The target is an antibiotic biosynthesis monooxygenase from Alphaproteobacteria, possibly a single domain of it: MFTRTALFEGKILEGQEDAFFSAVEERLLPIWQRLPRAQNVRLYRPVRRDADAPEIFLVLEIDYPSIEAIEEAMASPERELAKSAHEAIMSMYEGRHYHLVSRRLADARPSD

The starting binder is a nanobody of 112 residues: EVQLVESGGGLVQAGGSLRLSCVASGITTRLNLVAWYRQPPGNERDWVATILGDWTMYADSVKGRFTVSRDNAKNTLYLQMNSLEPEDTATYYCWDLDRNIWGQGTLVTVSS

Folding the sequences together gives this model.
Amino acid sequence: MFTRTALFEGKILEGQEDAFFSAVEERLLPIWQRLPRAQNVRLYRPVRRDADAPEIFLVLEIDYPSIEAIEEAMASPERELAKSAHEAIMSMYEGRHYHLVSRRLADARPSD
Amino acid sequence: EVQLVESGGGLVQAGGSLRLSCVASGITTRLNLVAWYRQPPGNERDWVATILGDWTMYADSVKGRFTVSRDNAKNTLYLQMNSLEPEDTATYYCWDLDRNIWGQGTLVTVSS
């Protein structure tokens, strides 16, 4: 099990926060859910961070069964549409985004 | 079984207009997330336009010249193509992302 994480670093423009998250949820999420081989899609709006941490304002996580599945998704027409939809909302923030691909080491439940 | 059928292609002079249709059959729910792609002769498929609900987006090469719209009563999507250029010559496809179904394509030839 692997997760491709997109981290959006920077700043949503003043007064654009509600519009930005609405656009992400209404316009990007439906496309991200169609990525081939994707098993789960998770969105997070960070609410706190350490004082010297990167200013992350959106986190996207997509689970895949393998690296090959990620490569298939990245080469897909669905990914092309996701890029284009993201470009349509880039005016609402300043910054950059980047990715981390992680292998799941554990998915443990808390003990009683 | 769900099928998409494109129509409205043909031969047109540069500067002319065509309206393409994408008709869905065999579905009980309406089209929601649909993209238009085109494949120029001897080339890969290129994204043209997308509609999601009421929201639309366009490739830079067609902005201002092409308009996508829908008729929910007929379960039909349209691509209005104005100010056609020889570079617009291609087979045009519609793609329902929700169902991952492509149409068979309709050929547009733009003569100089």

The site is helical. One stretch of the target supplies R27, P30, I31 and R34, and another runs from P77 to I89, including E78, E80, L81, S84 and A85. Nanobody residues are numbered sequentially along the chain. Every structure and binding outcome here is computed rather than measured.

At the start, the binder's L33 in CDR1 rests on the target's P30 and I31. In CDR2, L52 and W55 lie against R27, and M57 covers S84 and A85. The target's L81 is surrounded by framework residues Y37 and W47, CDR1's A35, and CDR3's W95 and L97. Each design is compared with the parent sequence, meaning the best so far. Mutations are always in the binder, and the residues they contact belong to the target.

The first design combines L52→I, L97→M and D98→S, and it underperforms by a wide margin in silico. In the parent, L52 touches R27 and P30, L97 touches L81, and D98 forms a salt bridge with R34. The variant has no reliable pose, and the three effects cannot be separated.

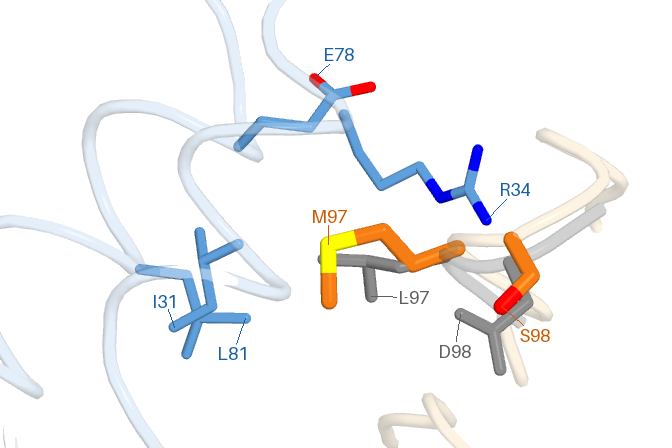
L97→M and D98→S near I31, R34, E78 and L81, with old side chains in gray, new ones in orange and target residues in blue. Only one of the repeated predictions is pictured each time, with dashes for its possible hydrogen bonds; the description keeps to bonds found in a majority of the models.

With D98→S alone, the modelled interaction gets weaker. The salt bridge from this CDR3 position to R34 gives way to a backbone hydrogen bond. Serine cannot balance arginine's positive charge, which probably accounts for the loss in this setting.

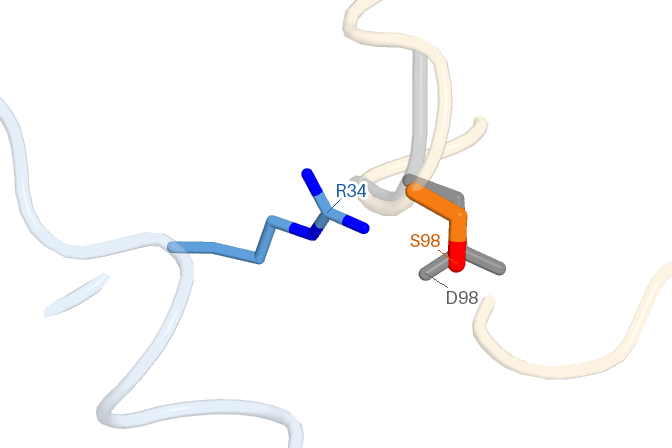
D98→S beside the target's R34.

L33→P also underperforms in silico. Leucine's packing on P30 and I31 is replaced by an uncertain placement of the whole binder. Proline has less reach and restricts the backbone, so it may distort CDR1.

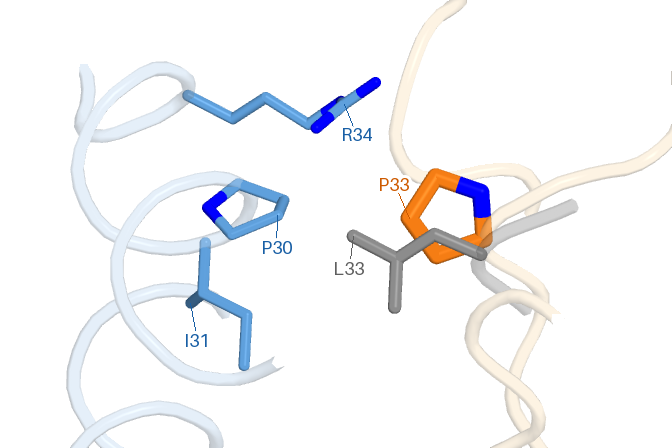
L33→P with the target's P30, I31 and R34.

L97→Q makes the modelled interaction much weaker, and no dependable pose emerges. Leucine offers a hydrocarbon surface to L81, whereas glutamine brings an amide that needs hydrogen-bond partners. A nonpolar neighbor is unlikely to repay the cost of taking that amide out of water.

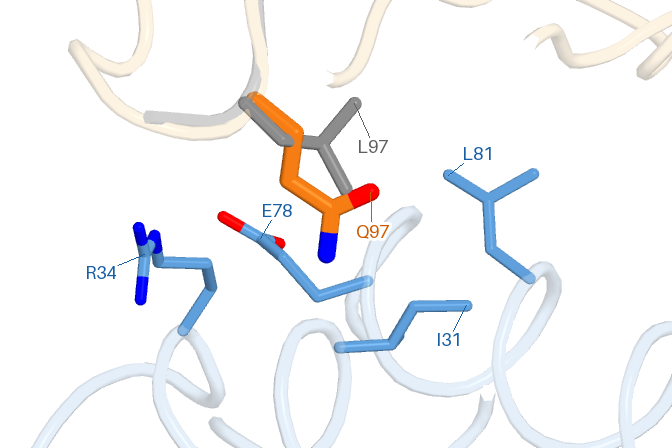
L97→Q overlaid on the parent's pose, near the target's I31, R34, E78 and L81.

The design with W55→Y underperforms badly in silico. Tryptophan spans R27 and A85, linking both stretches of the site, while the tyrosine variant cannot be placed with confidence. Aromatic character alone seems insufficient, and the broader indole ring may be needed to fill the space.

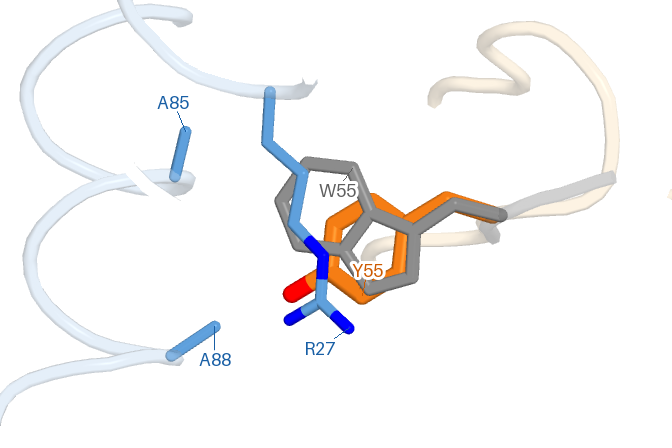
W55→Y among the target's R27, A85 and A88.

When L33→N, L52→F and L97→A are made together, the modelled interaction weakens. F52 leaves R27 and spreads across P30, I31, R34 and L81, but N33 and A97 give up the leucines' packing and only graze R34. The binder's A35, Y37 and W47 also lose L81. One larger ring apparently does not compensate for so much lost nonpolar contact.

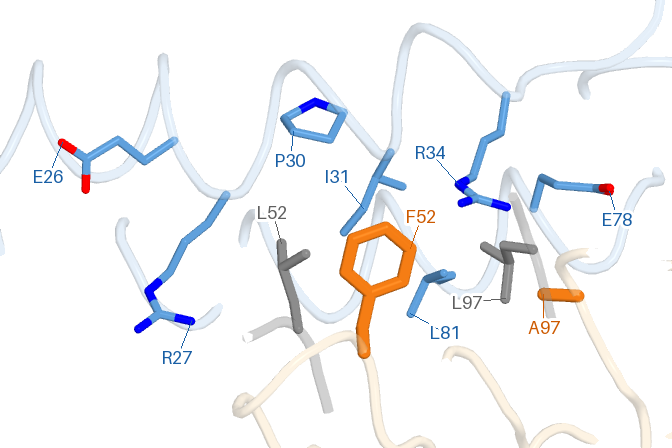
L52→F and L97→A with target residues including R27, P30, I31, R34 and L81.

L97→K leaves the modelled interaction far weaker. A leucine that sat against L81 now becomes a charged residue, and the pose is unresolved. Burying lysine's charge close to the target's positive R34 is a plausible penalty.

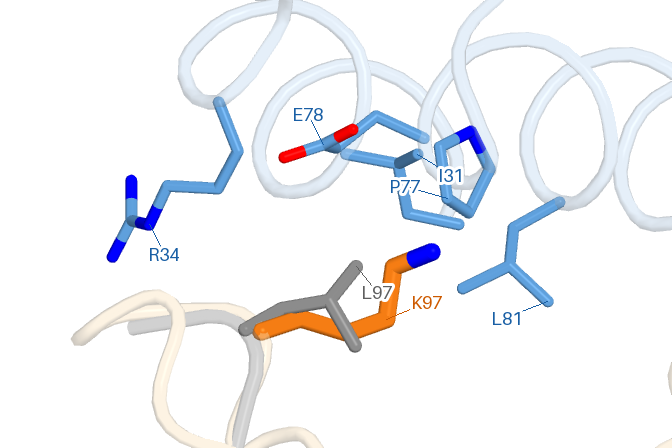
L97→K superimposed on the parent's pose, near the target's I31, R34, P77, E78 and L81.

The combination of L33→F, M57→L and D98→S outperforms the parent in silico. F33 only brushes E26 and P30, L57 keeps methionine's contacts with S84 and A85, and S98 again trades the salt bridge for a backbone hydrogen bond to R34. The binder also shifts. Y37 gives up L81 and its hydrogen bond to the P77 backbone, instead packing against and hydrogen-bonding to E78. W47 gains P77, and A35 leaves L81. Since D98→S was unfavorable alone, the gain presumably involves the other mutations or the new seating. All three enter the parent sequence.

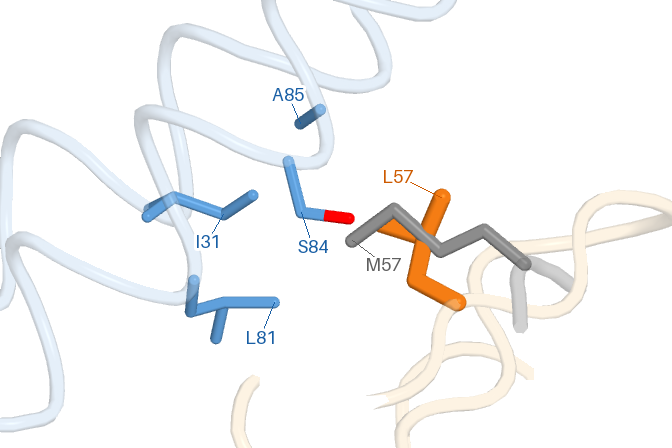
M57→L with the target's I31, L81, S84 and A85.

With D54→Y, the design underperforms sharply in silico. In the current parent, this CDR2 aspartate forms a salt bridge with R27. Tyrosine removes the charge and adds bulk, either of which could explain why no convincing pose is found.

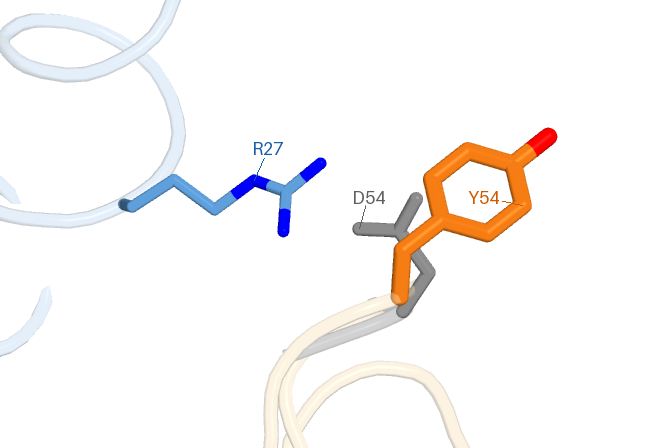
D54→Y laid onto the parent's pose beside the target's R27.

The modelled interaction gets weaker with T50→G. This CDR2 threonine lies against L81, and glycine, having no side chain, makes no lasting contact. Y37 returns from E78 to the P77 backbone, while W47 exchanges P77 for hydrogen bonds to E80 and S84. The small threonine may therefore help seat the framework.

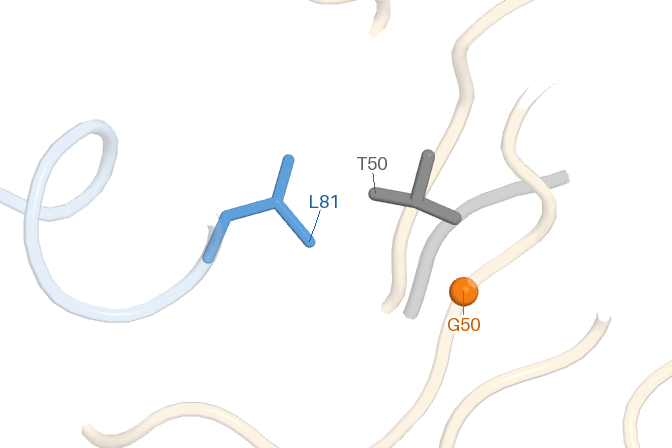
T50→G next to the target's L81.

Together, G53→I, L57→I and L97→F underperform heavily in silico. I53, much like glycine, only skims R27 and now E26. I57 adds A88 to the contacts with S84 and A85, and F97 moves from P30 to I31 and L81 while keeping the backbone hydrogen bond to R34. Y37 loses E78 and W47 loses P77, though L52 and W55 gain packing. The contacts do not readily explain so large a drop, but replacing glycine may strain CDR2.

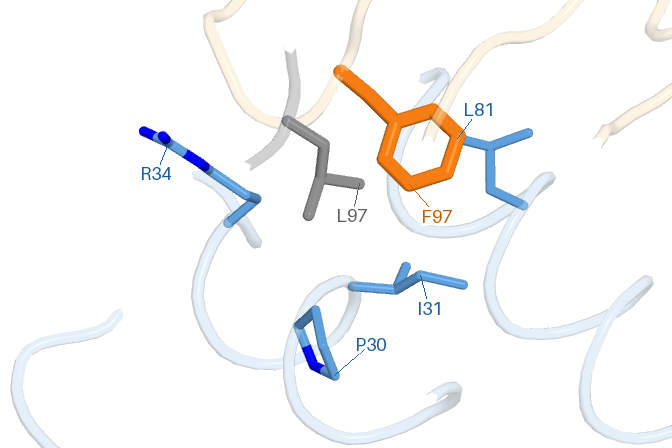
L97→F amid the target's P30, I31, R34 and L81.

L52→I on its own makes the modelled interaction stronger. Both isomers lie against R27 and I31, and leucine's backbone hydrogen bond to R27 is absent in this model, so the contacts offer no clear reason. Isoleucine branches nearer the backbone and may simply fit better. I52 is carried forward.

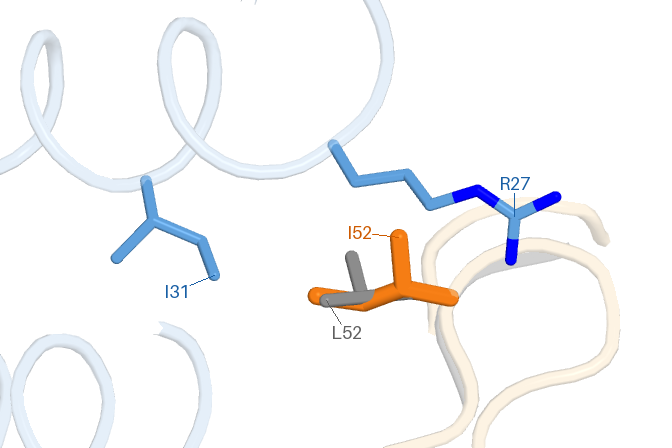
L52→I against the target's R27 and I31.

A design carrying L57→D, S98→T and R99→K has a far weaker modelled interaction. Previously L57 covered S84 and A85, S98 bonded to R34 through the backbone, and R99 barely reached R34. No trustworthy pose remains. Putting a carboxylate on a small, uncharged patch is the most drastic change, though its effect is not isolated.

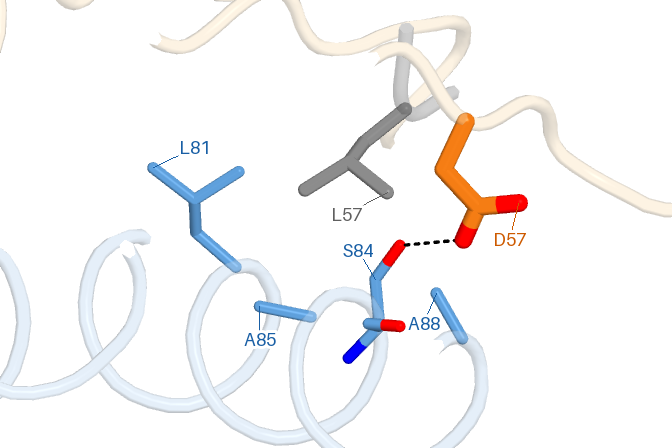
L57→D near the target's L81, S84, A85 and A88.

F33→G, D54→W and L57→S together fall well below the parent in silico. They remove the ring on P30, the charge paired with R27 and the leucine over S84 and A85. Any of these losses could contribute to the lack of a settled pose.

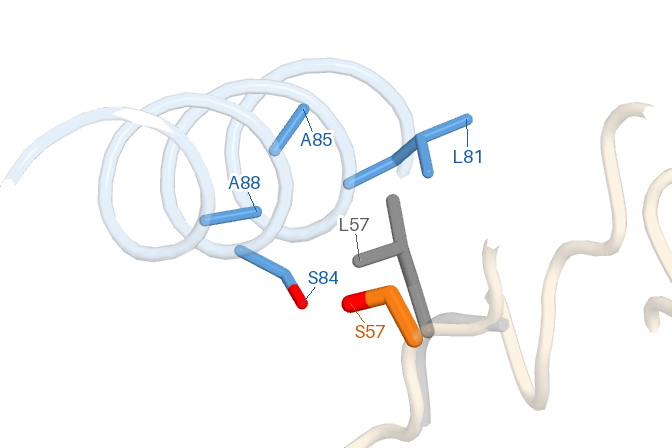
L57→S placed on the parent's pose, with the target's L81, S84, A85 and A88.

With I52→L, D54→S and L57→W, the modelled interaction becomes much weaker. W57 extends to I31, L81 and A88 and hydrogen-bonds to S84, but L52 loses I31 and S54 lacks the salt bridge to R27. The binder moves, bringing F33 onto I31 and L81 while separating Y37 from E78 and W47 from P77. The added packing seems not to offset the lost charge pair and altered seating.

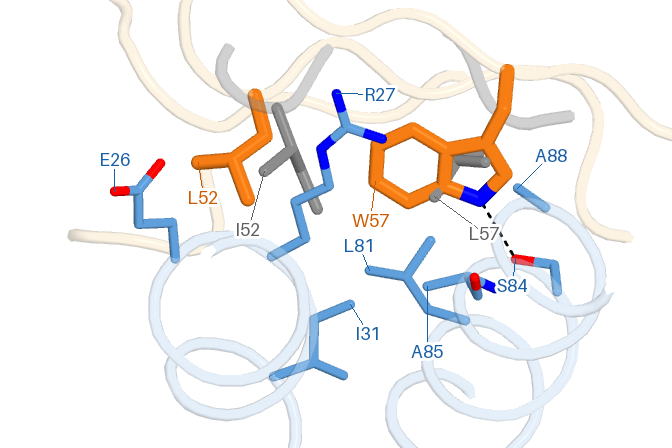
L57→W and I52→L with target residues including R27, I31, L81, S84 and A85.

L97→F, now made alone, underperforms in silico. The side chain exchanges P30 for L81, keeping its packing and backbone hydrogen bond with R34. However, the binder's S98 and N100 lose their contacts with R34, and Y37 stops packing on E78. The rigid ring may displace its neighbors, a cost that new polar contacts from the binder's D60 to E80 and K63 to E87 apparently do not cover.

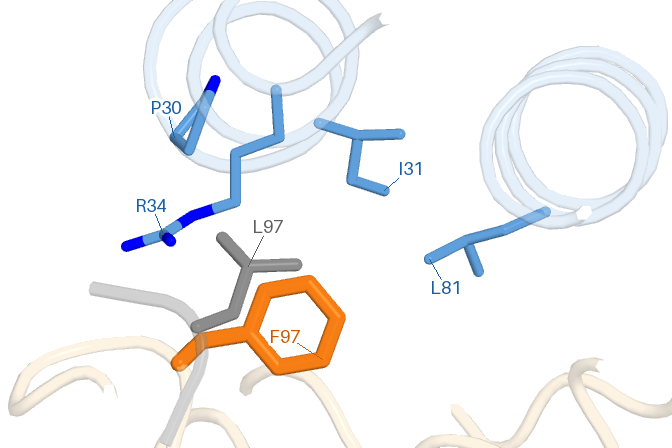
L97→F with the target's P30, I31, R34 and L81.

L97→M as a single mutation outperforms the parent in silico. Methionine also exchanges P30 for L81 and retains R34, but here the neighbors benefit: F33 adds I31 and R34, and I52 adds P30. A flexible nonpolar chain probably fits where a ring crowds. M97 joins the parent sequence. It, I52 and S98 all appeared in the first design, without F33 and L57, which suggests that their value depends on context.

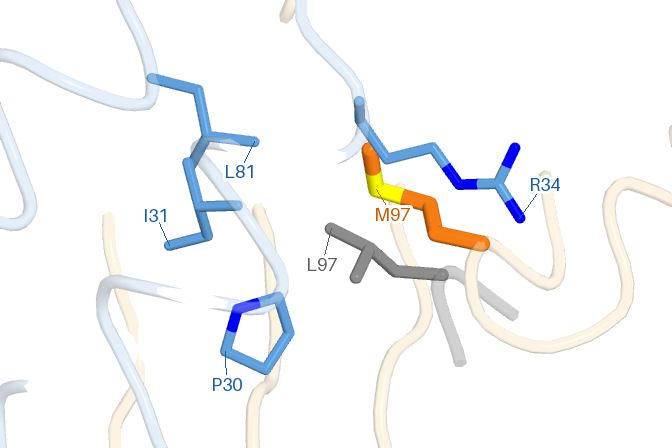
L97→M with the target's P30, I31, R34 and L81.

G53→Y makes the modelled interaction much weaker. Glycine hardly touches R27, yet the tyrosine variant has no credible pose. As with the design containing I53, the loop may need glycine's backbone freedom or lack room for a side chain.

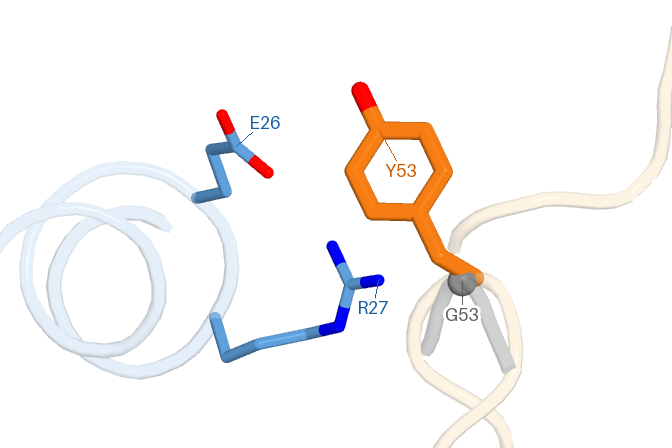
G53→Y overlaid on the parent's pose, near the target's E26 and R27.

The best design overall carries L33→F, L52→I, M57→L, L97→M and D98→S. It far outperforms the starting nanobody in silico, and its interface is predicted with confidence. Its sequence is: EVQLVESGGGLVQAGGSLRLSCVASGITTRLNFVAWYRQPPGNERDWVATIIGDWTLYADSVKGRFTVSRDNAKNTLYLQMNSLEPEDTATYYCWDMSRNIWGQGTLVTVSS

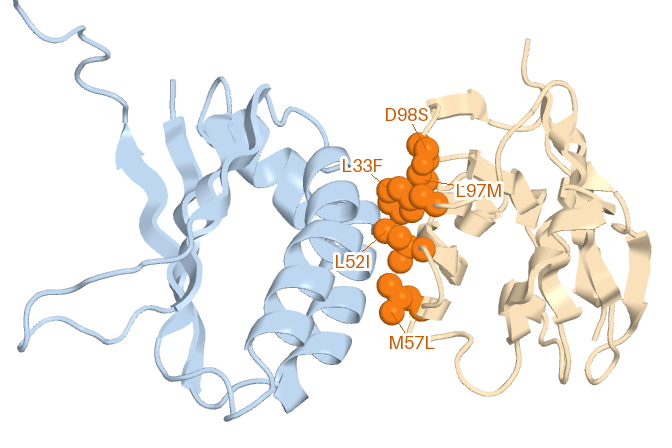
The final complex, with the target in pale blue, the binder in pale orange and side chains that differ from the start as orange spheres.

For this target, the predictions favor nonpolar cover across both helical stretches, with a few polar anchors. The binder's F33 and I52 cover the target's P30 and I31, while T50, L57 and M97 gather around L81. Position 55 favors tryptophan, which reaches from A23, R27 and L28 across to A85, A88 and I89. Position 54 favors a negative charge facing R27, preceded by glycine at 53. The target's R34 can be held without a salt bridge, through packing from F33, W95, M97 and N100 and backbone hydrogen bonds from M97 and S98. Framework residues Y37 and W47, never mutated here, support the surface from P77 to S84, with Y37 hydrogen-bonded to E78.

The predictions argue against polar, charged or aromatic side chains at 97, proline at 33, glycine at 50, bulk at 53 and losing the charge at 54. Polar or very large residues at 57 also look unpromising, although they were tried only alongside other mutations.